User: The target is a response regulator transcription factor from Gammaproteobacteria, possibly just one domain of it.

Target sequence: IKMRILIAEDDVSQAESIKSWLELDGYTVDWVERGDYAIAAIEQHEYDCILLDRGLPKATGDQVLNTLRKHQSQTPVILITARDSIQD

Starting 91-residue minibinder: MEIELILEAPYLRISVKRVKDGFEVFIKEEGEEPVTYRLKDENELAELVERMYKRTKSELIRIVLNTLLALIYVTYFSPEERRKAQEELFQ

Co-folded model of the target and the binder:
């Protein structure tokens, strides 16, 4: 498996469903449920795509995104956000 | 609270926003003018992203769009509809 995806999502049911979808198509998928774990994963691996919930426990999705862009500014991110996140 | 799906990748930006009567999708590709679509339901949303997924020549963009499709189907479709769509896309 040549492509690696990080799912940073604390909703277990949603994360497992997304992971299953991607694994059936042959991707390697890491899942973390906390923002600090997401930061650690980003520091240890290069990801081809990151699915990121903005409302993660311990470190927010914004904090994870800021860390990612300082280290790997080109990695694609799918950001799950609330409607009123107007600064995007 | 509404969930807004934002895709940000090199050379491609997609924003999916749930609105009162459907979805508003913003797409910005490198070298092209931004486009905004107004879609009436989740079926049209999935169809738009599936067309982009099938058309792209970039392996990276294909993976990103596949991830977005997974999120769309998990968020807005039933498990049965999700399984059927995946079989049709990846069979």
């Amino acid at each position: 498996i040549k492509m690696r995806i990080l799912i940073a999502e604390d909703d277990v049911s949603q994360a497992e469903s997304i992971k299953s979808w991607l694994e059936l198509d042959g991707y390697t998928v890491d899942w973390v449920e906390r923002g600090d774990y997401a930061i650690a994963a980003i520091e240890q691996h290069e990801y081809d795509c990151i699915l990121l919930d903005r409302g993660l426990p311990k470190a927010t999705g914004d904090q994870v995104l800021n860390t990612l862009r300082k280290h790997q500014s080109q990695t694609p991110v799918i950001l799950i956000t609330a409607r009123d996140s107007i600064q995007d | 609270m509404e969930i807004e799906l934002i895709l940000e990748a090199p050379y491609l930006r997609i924003s999916v926003k749930r609105v009162k009567d459907g979805f508003e999708v913003f797409i910005k590709e490198e070298g092209e003018e931004p486009v905004t679509y107004r879609l009436k339901d989740e079926n049209e949303l999935a169809e738009l992203v599936e067309r982009m997924y099938k058309r792209t020549k970039s392996e990276l963009i294909r993976i990103v769009l596949n991830t977005l499709l997974a999120l769309i189907y998990v968020t807005y479709f039933s498990p049965e509809e999700r399984r059927k769509a995946q079989e049709e896309l990846f069979q």

Where does the binder sit?

Advisor: Its first strand pairs with the target strand running from Val77 to Arg83. Its second helix covers greasy target residues, including Cys49, Ile78 and Ile80, and joins its third helix around the target's Trp21. All structures here are computed, so every effect on binding is a prediction, not a measurement.

User: The first round is T75M, in the binder's second helix, where Thr75 hydrogen-bonds to the target's Gln14. Is binding preserved?

Advisor: Preserved and improved, by prediction, so this becomes the current lead. Met75 only grazes Gln14. The hydrogen bond seems dispensable, but the contacts don't explain the gain.

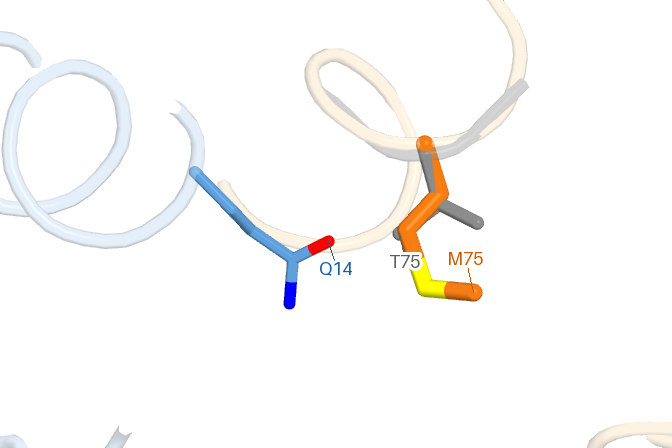
T75M beside target Gln14, with the old side chain gray, the new one orange and target residues blue. Each close-up shows one of several predicted models, with close polar atoms joined by dashes; the text goes by what most predictions agree on, which may be fewer bonds.

User: Next is I3E/F90Y. Ile3, in the first strand, brushes the target's Ile80 to Ala82; Phe90, in the third helix, rests on its Trp21 and Asp25. Tighter or looser?

Advisor: Neither; predicted affinity roughly matches the current lead, which stays. Glu3 makes only glancing contact, and Tyr90 keeps Asp25 but leaves Trp21. Both positions appear peripheral.

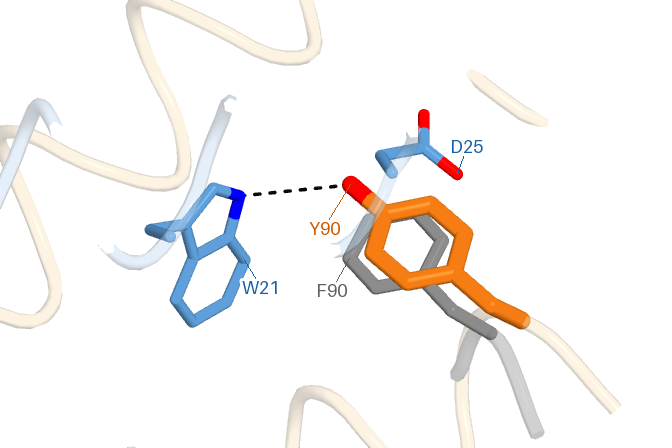
F90Y with target Trp21 and Asp25.

User: In A9L/R18Q/Y73L, binder Ala9 touches target Pro76, Arg18 has a backbone hydrogen bond with target Arg83, and Tyr73 lies against target Trp21. How is the favorability of binding affected?

Advisor: It goes down in the model, and the set is dropped. The leucines keep the old partners, but Gln18 has no stable contact, and the binder's Arg82 and Gln86 lose interactions with Trp21. A looser enclosure of that ring may be responsible, though no mutation is isolated.

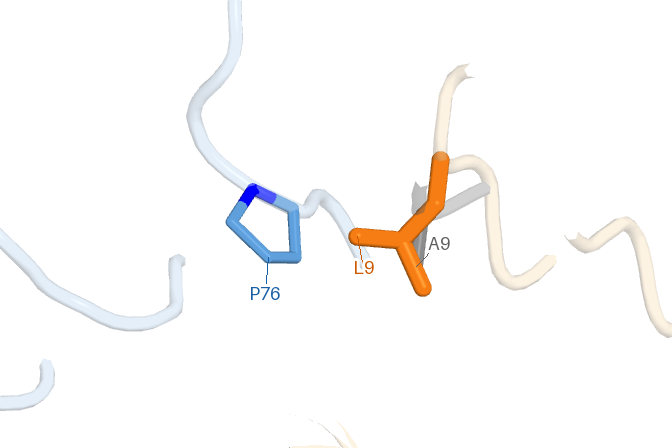
A9L with target Pro76.

User: Leu60, in the second helix, meets the target's Asp48 and Pro76. Does L60I hurt or help?

Advisor: Neither, as predicted, so Leu60 stays. Ile60 keeps Pro76 and loses Asp48, which probably offers little to a hydrocarbon side chain.

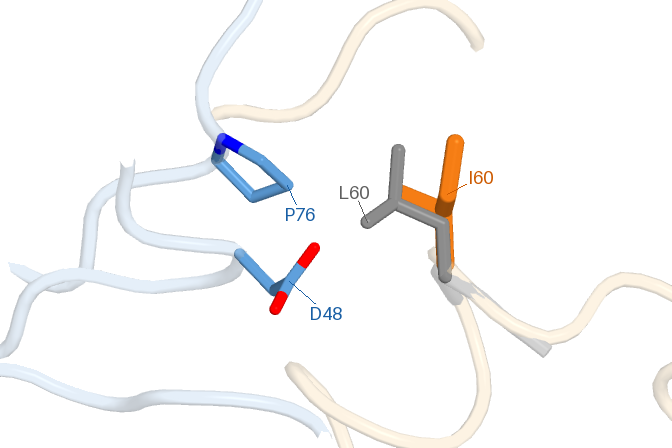
L60I with target Asp48 and Pro76.

User: E59R/I63A changes the same helix. Glu59 touches the target's Met3, and Ile63 its Met3, Ile5 and Tyr27. Does the variant retain, exceed or fall short of the current lead's binding?

Advisor: It is predicted to exceed it, and both mutations carry forward. Arg59 keeps Met3 and hydrogen-bonds to the backbone of target Ile1. Ala63 retains only Tyr27, while binder Leu60 reaches Met3 and Thr67 reaches target Leu22. The smaller side chain may let the helix settle closer, but the credit belongs to the pair.

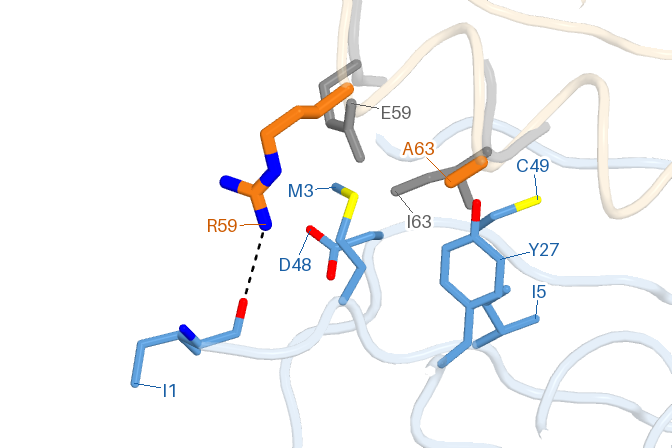
E59R/I63A with target Ile1, Met3, Ile5 and Tyr27.

User: Now E2N/L5I/N66S. Binder Glu2 pairs with the backbone of target Arg83, Leu5 contacts target Ile80, and Asn66 hydrogen-bonds to target Trp21, Asp25 and Tyr27. Is binding left intact?

Advisor: Yes, and predicted binding improves, making this the current lead. Asn2 keeps the pairing and lies against Arg83, while Ile5 only skims the target strand. Ser66 still bonds to Trp21 and Asp25, and new hydrogen bonds link binder Tyr53 to Asp25 and Ala63 to Tyr27. A compact polar residue may suit this spot, though the three mutations can't be separated.

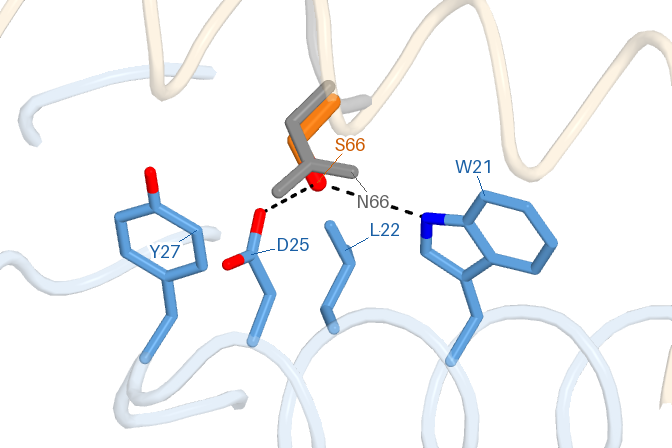
N66S with target Trp21, Leu22, Asp25 and Tyr27.

User: In the first strand, Leu7 sits on the target's Ile78 and Ala9 on its Pro76. Does L7Y/A9M preserve binding?

Advisor: No, predicted binding is reduced, and neither is kept. Tyr7 moves to Pro76 and Met9 to target Gln74. The strand slips by two residues, so binder Glu4 pairs with target Leu79 instead of Thr81. The larger side chains may not fit the original alignment.

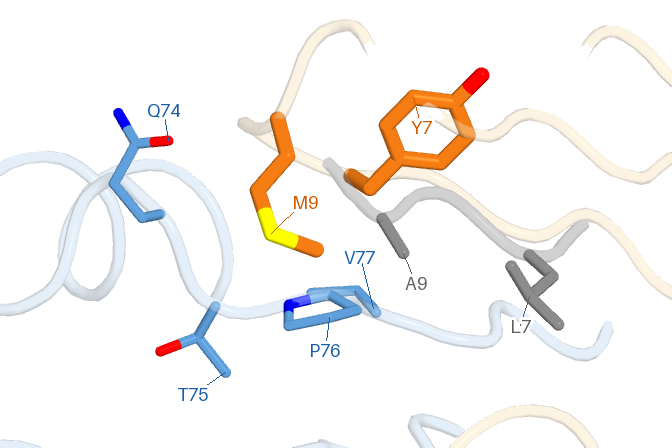
L7Y/A9M with target Gln74 to Val77, the old binder overlaid on the new pose.

User: Leu71, in the second helix, contacts the target's Ile80. Is L71A a tighter or looser binder?

Advisor: Neither in the model, so the current lead stands. Ala71 is only just in reach of target Leu51 and Ile80, suggesting that bulk here contributes little.

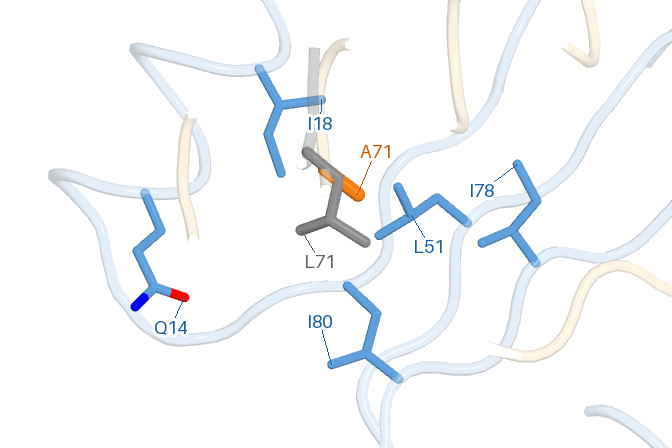
L71A with target Leu51, Ile78 and Ile80.

User: N2L/L7M/L71V replaces the binder residues facing target Arg83, Ile78 and Ile80, respectively. What happens to the favorability of binding?

Advisor: It is essentially unaffected in the prediction, and nothing is adopted. Val71 touches Ile80 and target Leu51. The strand slips again, pairing Leu2 with target Thr81 and putting Met7 on Pro76. Slippage, then, need not be costly; flexible methionine may adapt better than a ring.

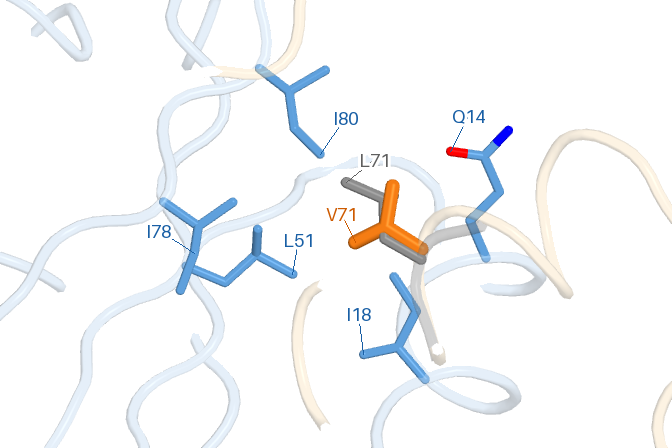
L71V with target Leu51, Ile78 and Ile80.

User: Binder Phe90 now covers the target's Trp21, Leu24 and Asp25. Does F90A hurt or help?

Advisor: Neither, computationally, and Phe90 stays. Ala90 has no lasting contact and some nearby hydrogen bonds go, but binder Ser66 and Ala70 gain packing against target Tyr27 and Leu22. As with tyrosine, this end of the helix seems forgiving.

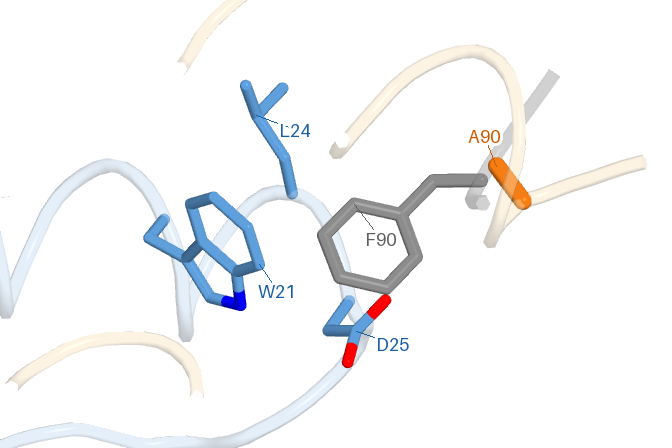
F90A with target Trp21, Leu24 and Asp25.

User: Next, V64K/R82Y/Q86G. Binder Val64 nestles against target Cys49, Pro76 and Ile78; Arg82 and Gln86 flank target Trp21, with Gln86 also on Leu24. How does this compare with the current lead?

Advisor: It is predicted to fall far short and is discarded. Lys64 loses Ile78, Gly86 makes only faint contact, and Tyr82 adds hydrogen bonds to the backbone of target Ser17 and Trp21. Burying a charge in a greasy patch is a plausible cause, though glycine could also weaken the third helix.

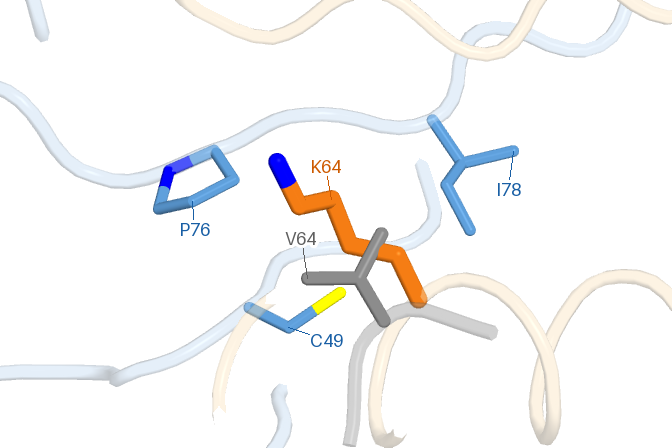
V64K with target Cys49, Pro76 and Ile78.

User: In R18K/L71T/Q86K, binder Arg18 by now has no stable partner, Leu71 touches target Ile80, and Gln86 target Trp21 and Leu24. Does binding stay intact?

Advisor: Yes, essentially untouched in the model, with no change of lead. Lys18 stays unengaged, Thr71 keeps Ile80, and Lys86 keeps its packing while hydrogen-bonding to target Ser20. Position 71 seems to accept even a small polar residue.

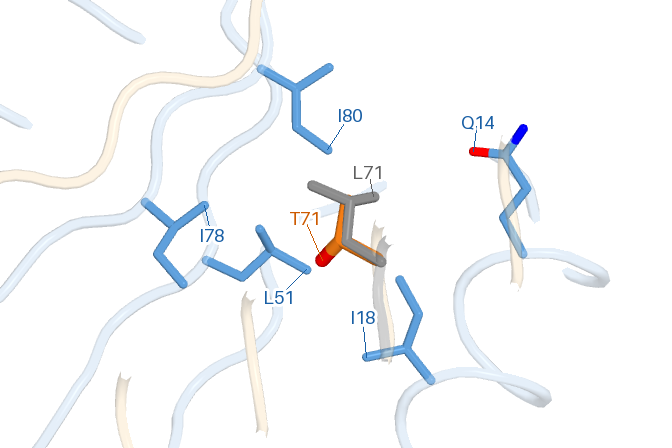
L71T with target Leu51, Ile78 and Ile80.

User: Binder Glu4 pairs with the backbone of target Thr81, and Arg82 leans on target Trp21. Is binding preserved with E4N/R82K?

Advisor: Yes, it is predicted to be about the same, so the current lead remains. Both contacts survive, probably because one uses only backbone and lysine has a long aliphatic stem like arginine's.

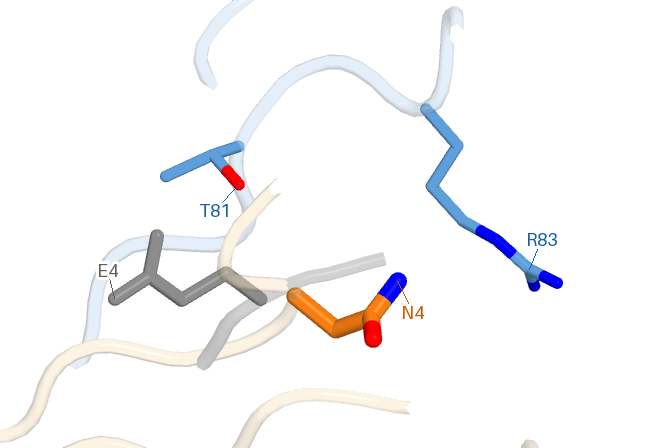
E4N with target Thr81 and Arg83.

User: E4R/L89R changes that same Thr81 partner, plus Leu89, which touches target Trp21 from the third helix. Tighter or looser?

Advisor: Neither; modeled affinity matches the current lead, which is kept. Arg4 holds the pairing, and Arg89 keeps Trp21 while adding a salt bridge to target Asp25. Binder Tyr53 loses its bond to Asp25, so this may simply be a trade.

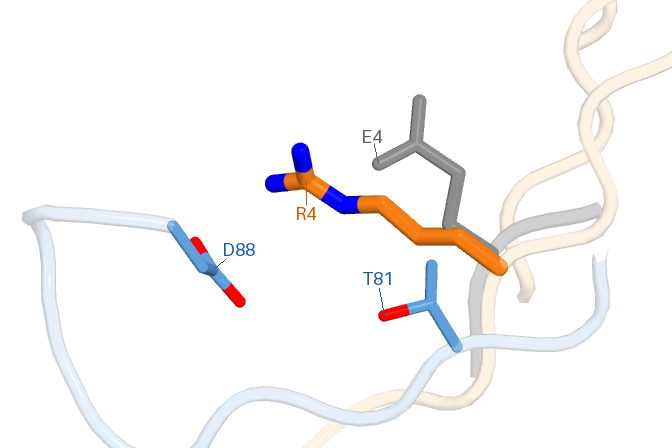
E4R with target Thr81 and Asp88.

User: Binder Asn2 and Ile6 pair with the backbone of target Arg83 and Leu79. How does N2D/I6T affect the favorability of binding?

Advisor: It is unaffected by prediction, and the pair is set aside. Both pairings persist, as suits main-chain bonds. Asp2 lies against Arg83 without forming a salt bridge.

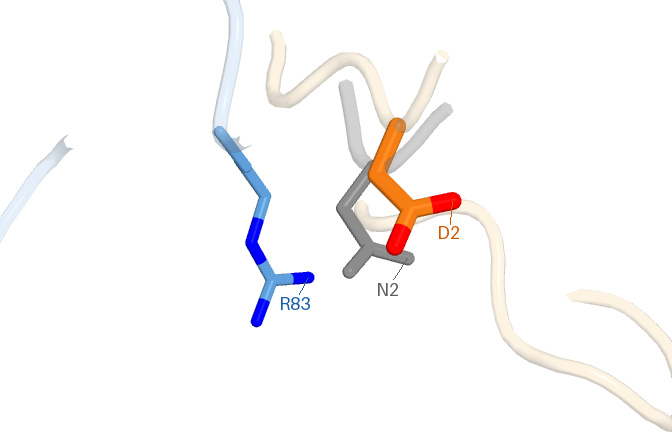
N2D with target Arg83.

User: Binder Ile3 now touches target Ala82, and Gln86 still meets Trp21 and Leu24. Does I3V/Q86L hurt or help?

Advisor: Neither, the model suggests, so the current lead holds. Val3 makes a backbone hydrogen bond with target Thr81, while binder Asn2 loses its pairing. Leu86 keeps both partners, implying that the glutamine's amide is optional.

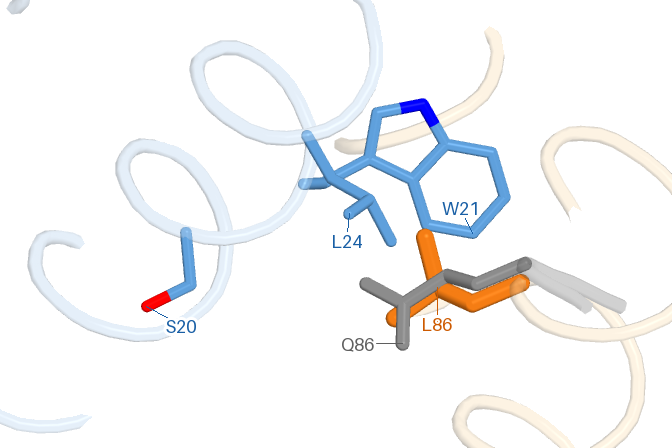
Q86L with target Ser20, Trp21 and Leu24.

User: Then E4T/T67F. Glu4 pairs with target Thr81, and Thr67, in the second helix, sits among the target's Leu22, Cys49, Leu51 and Ile78. Is binding retained, exceeded or diminished?

Advisor: It falls short in the prediction, and both are dropped. Thr4 keeps the pairing. Phe67 reaches further, to the target's Ile5, Ile7 and Ile18, but binder Val64 loses Ile78. Since position 4 tolerates other changes, crowding by the ring is the likelier cause, despite its wider contacts.

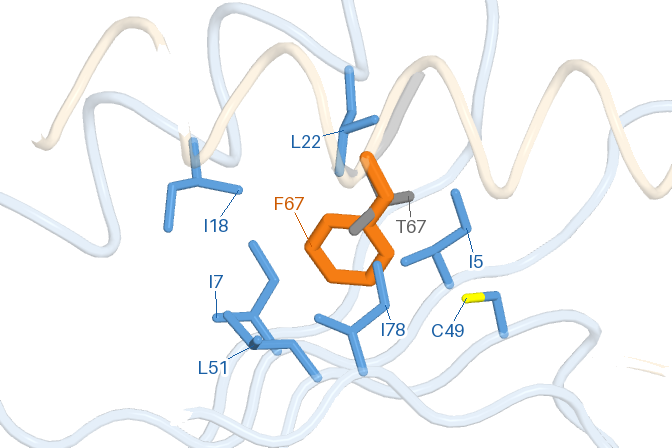
E4T/T67F at position 67, with target Ile5, Ile7, Ile18, Leu22, Cys49, Leu51 and Ile78.

User: Binder Leu7 still rests on target Ile78. Does L7H leave binding intact?

Advisor: No, it impairs predicted binding, so Leu7 stays. His7 moves to target Pro76 as the strand slips. Methionine accompanies a similar slip without a net loss, so the penalty may come from a rigid, polar ring on a greasy surface.

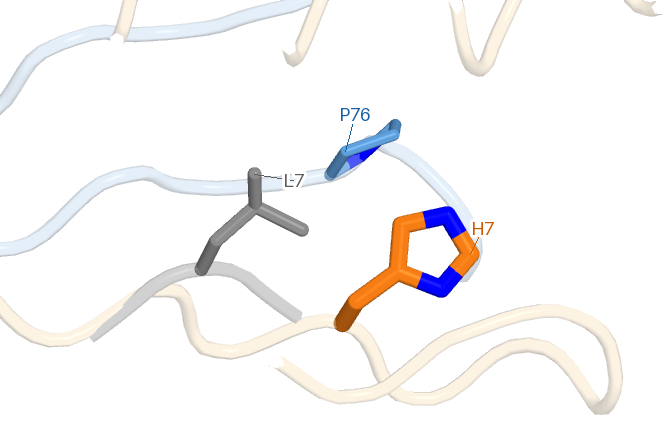
L7H with target Pro76, the old binder overlaid on the new pose.

User: Which design is best overall?

Advisor: The round-six design, carrying E2N/L5I/E59R/I63A/N66S/T75M. It is predicted to bind far better than the start, with a confidently modeled interface.

Final sequence: MNIEIILEAPYLRISVKRVKDGFEVFIKEEGEEPVTYRLKDENELAELVERMYKRTKSRLIRAVLSTLLALIYVMYFSPEERRKAQEELFQ

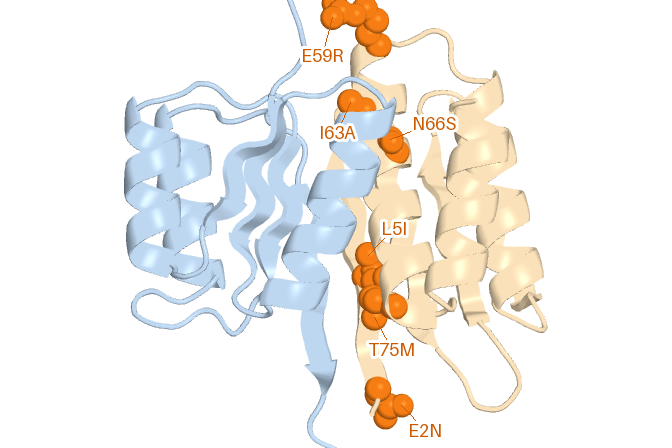
The final complex, with the target pale blue, the binder pale orange and side chains that differ from the start as orange spheres.

User: What does this target want from a binder?

Advisor: The predictions favor a strand whose positions 2, 4, 6 and 8 pair with the target's backbone, with some freedom in the side chains at 2, 4 and 6. Leucine at 7 suits target Ile78, and alanine at 9 suits Pro76.

Along the second helix, they favor compact residues: Ala63 by target Tyr27, nonpolar Val64 and modest Thr67 in the greasy patch, and polar Ser66 by Trp21 and Asp25. Arg59 and Met75 are favored too, though only methionine's benefit is isolated. Binder Tyr73, Arg82, Gln86 and Leu89 surround target Trp21, and the last three accept other side chains with aliphatic stems. Positions 71 and 90 are permissive.

They argue against polar rings at 7 and, less certainly because these come in combinations, against bulk at 9 or 67, charge at 64, leucine at 73 and glycine at 86. Fit appears to matter more than added contacts.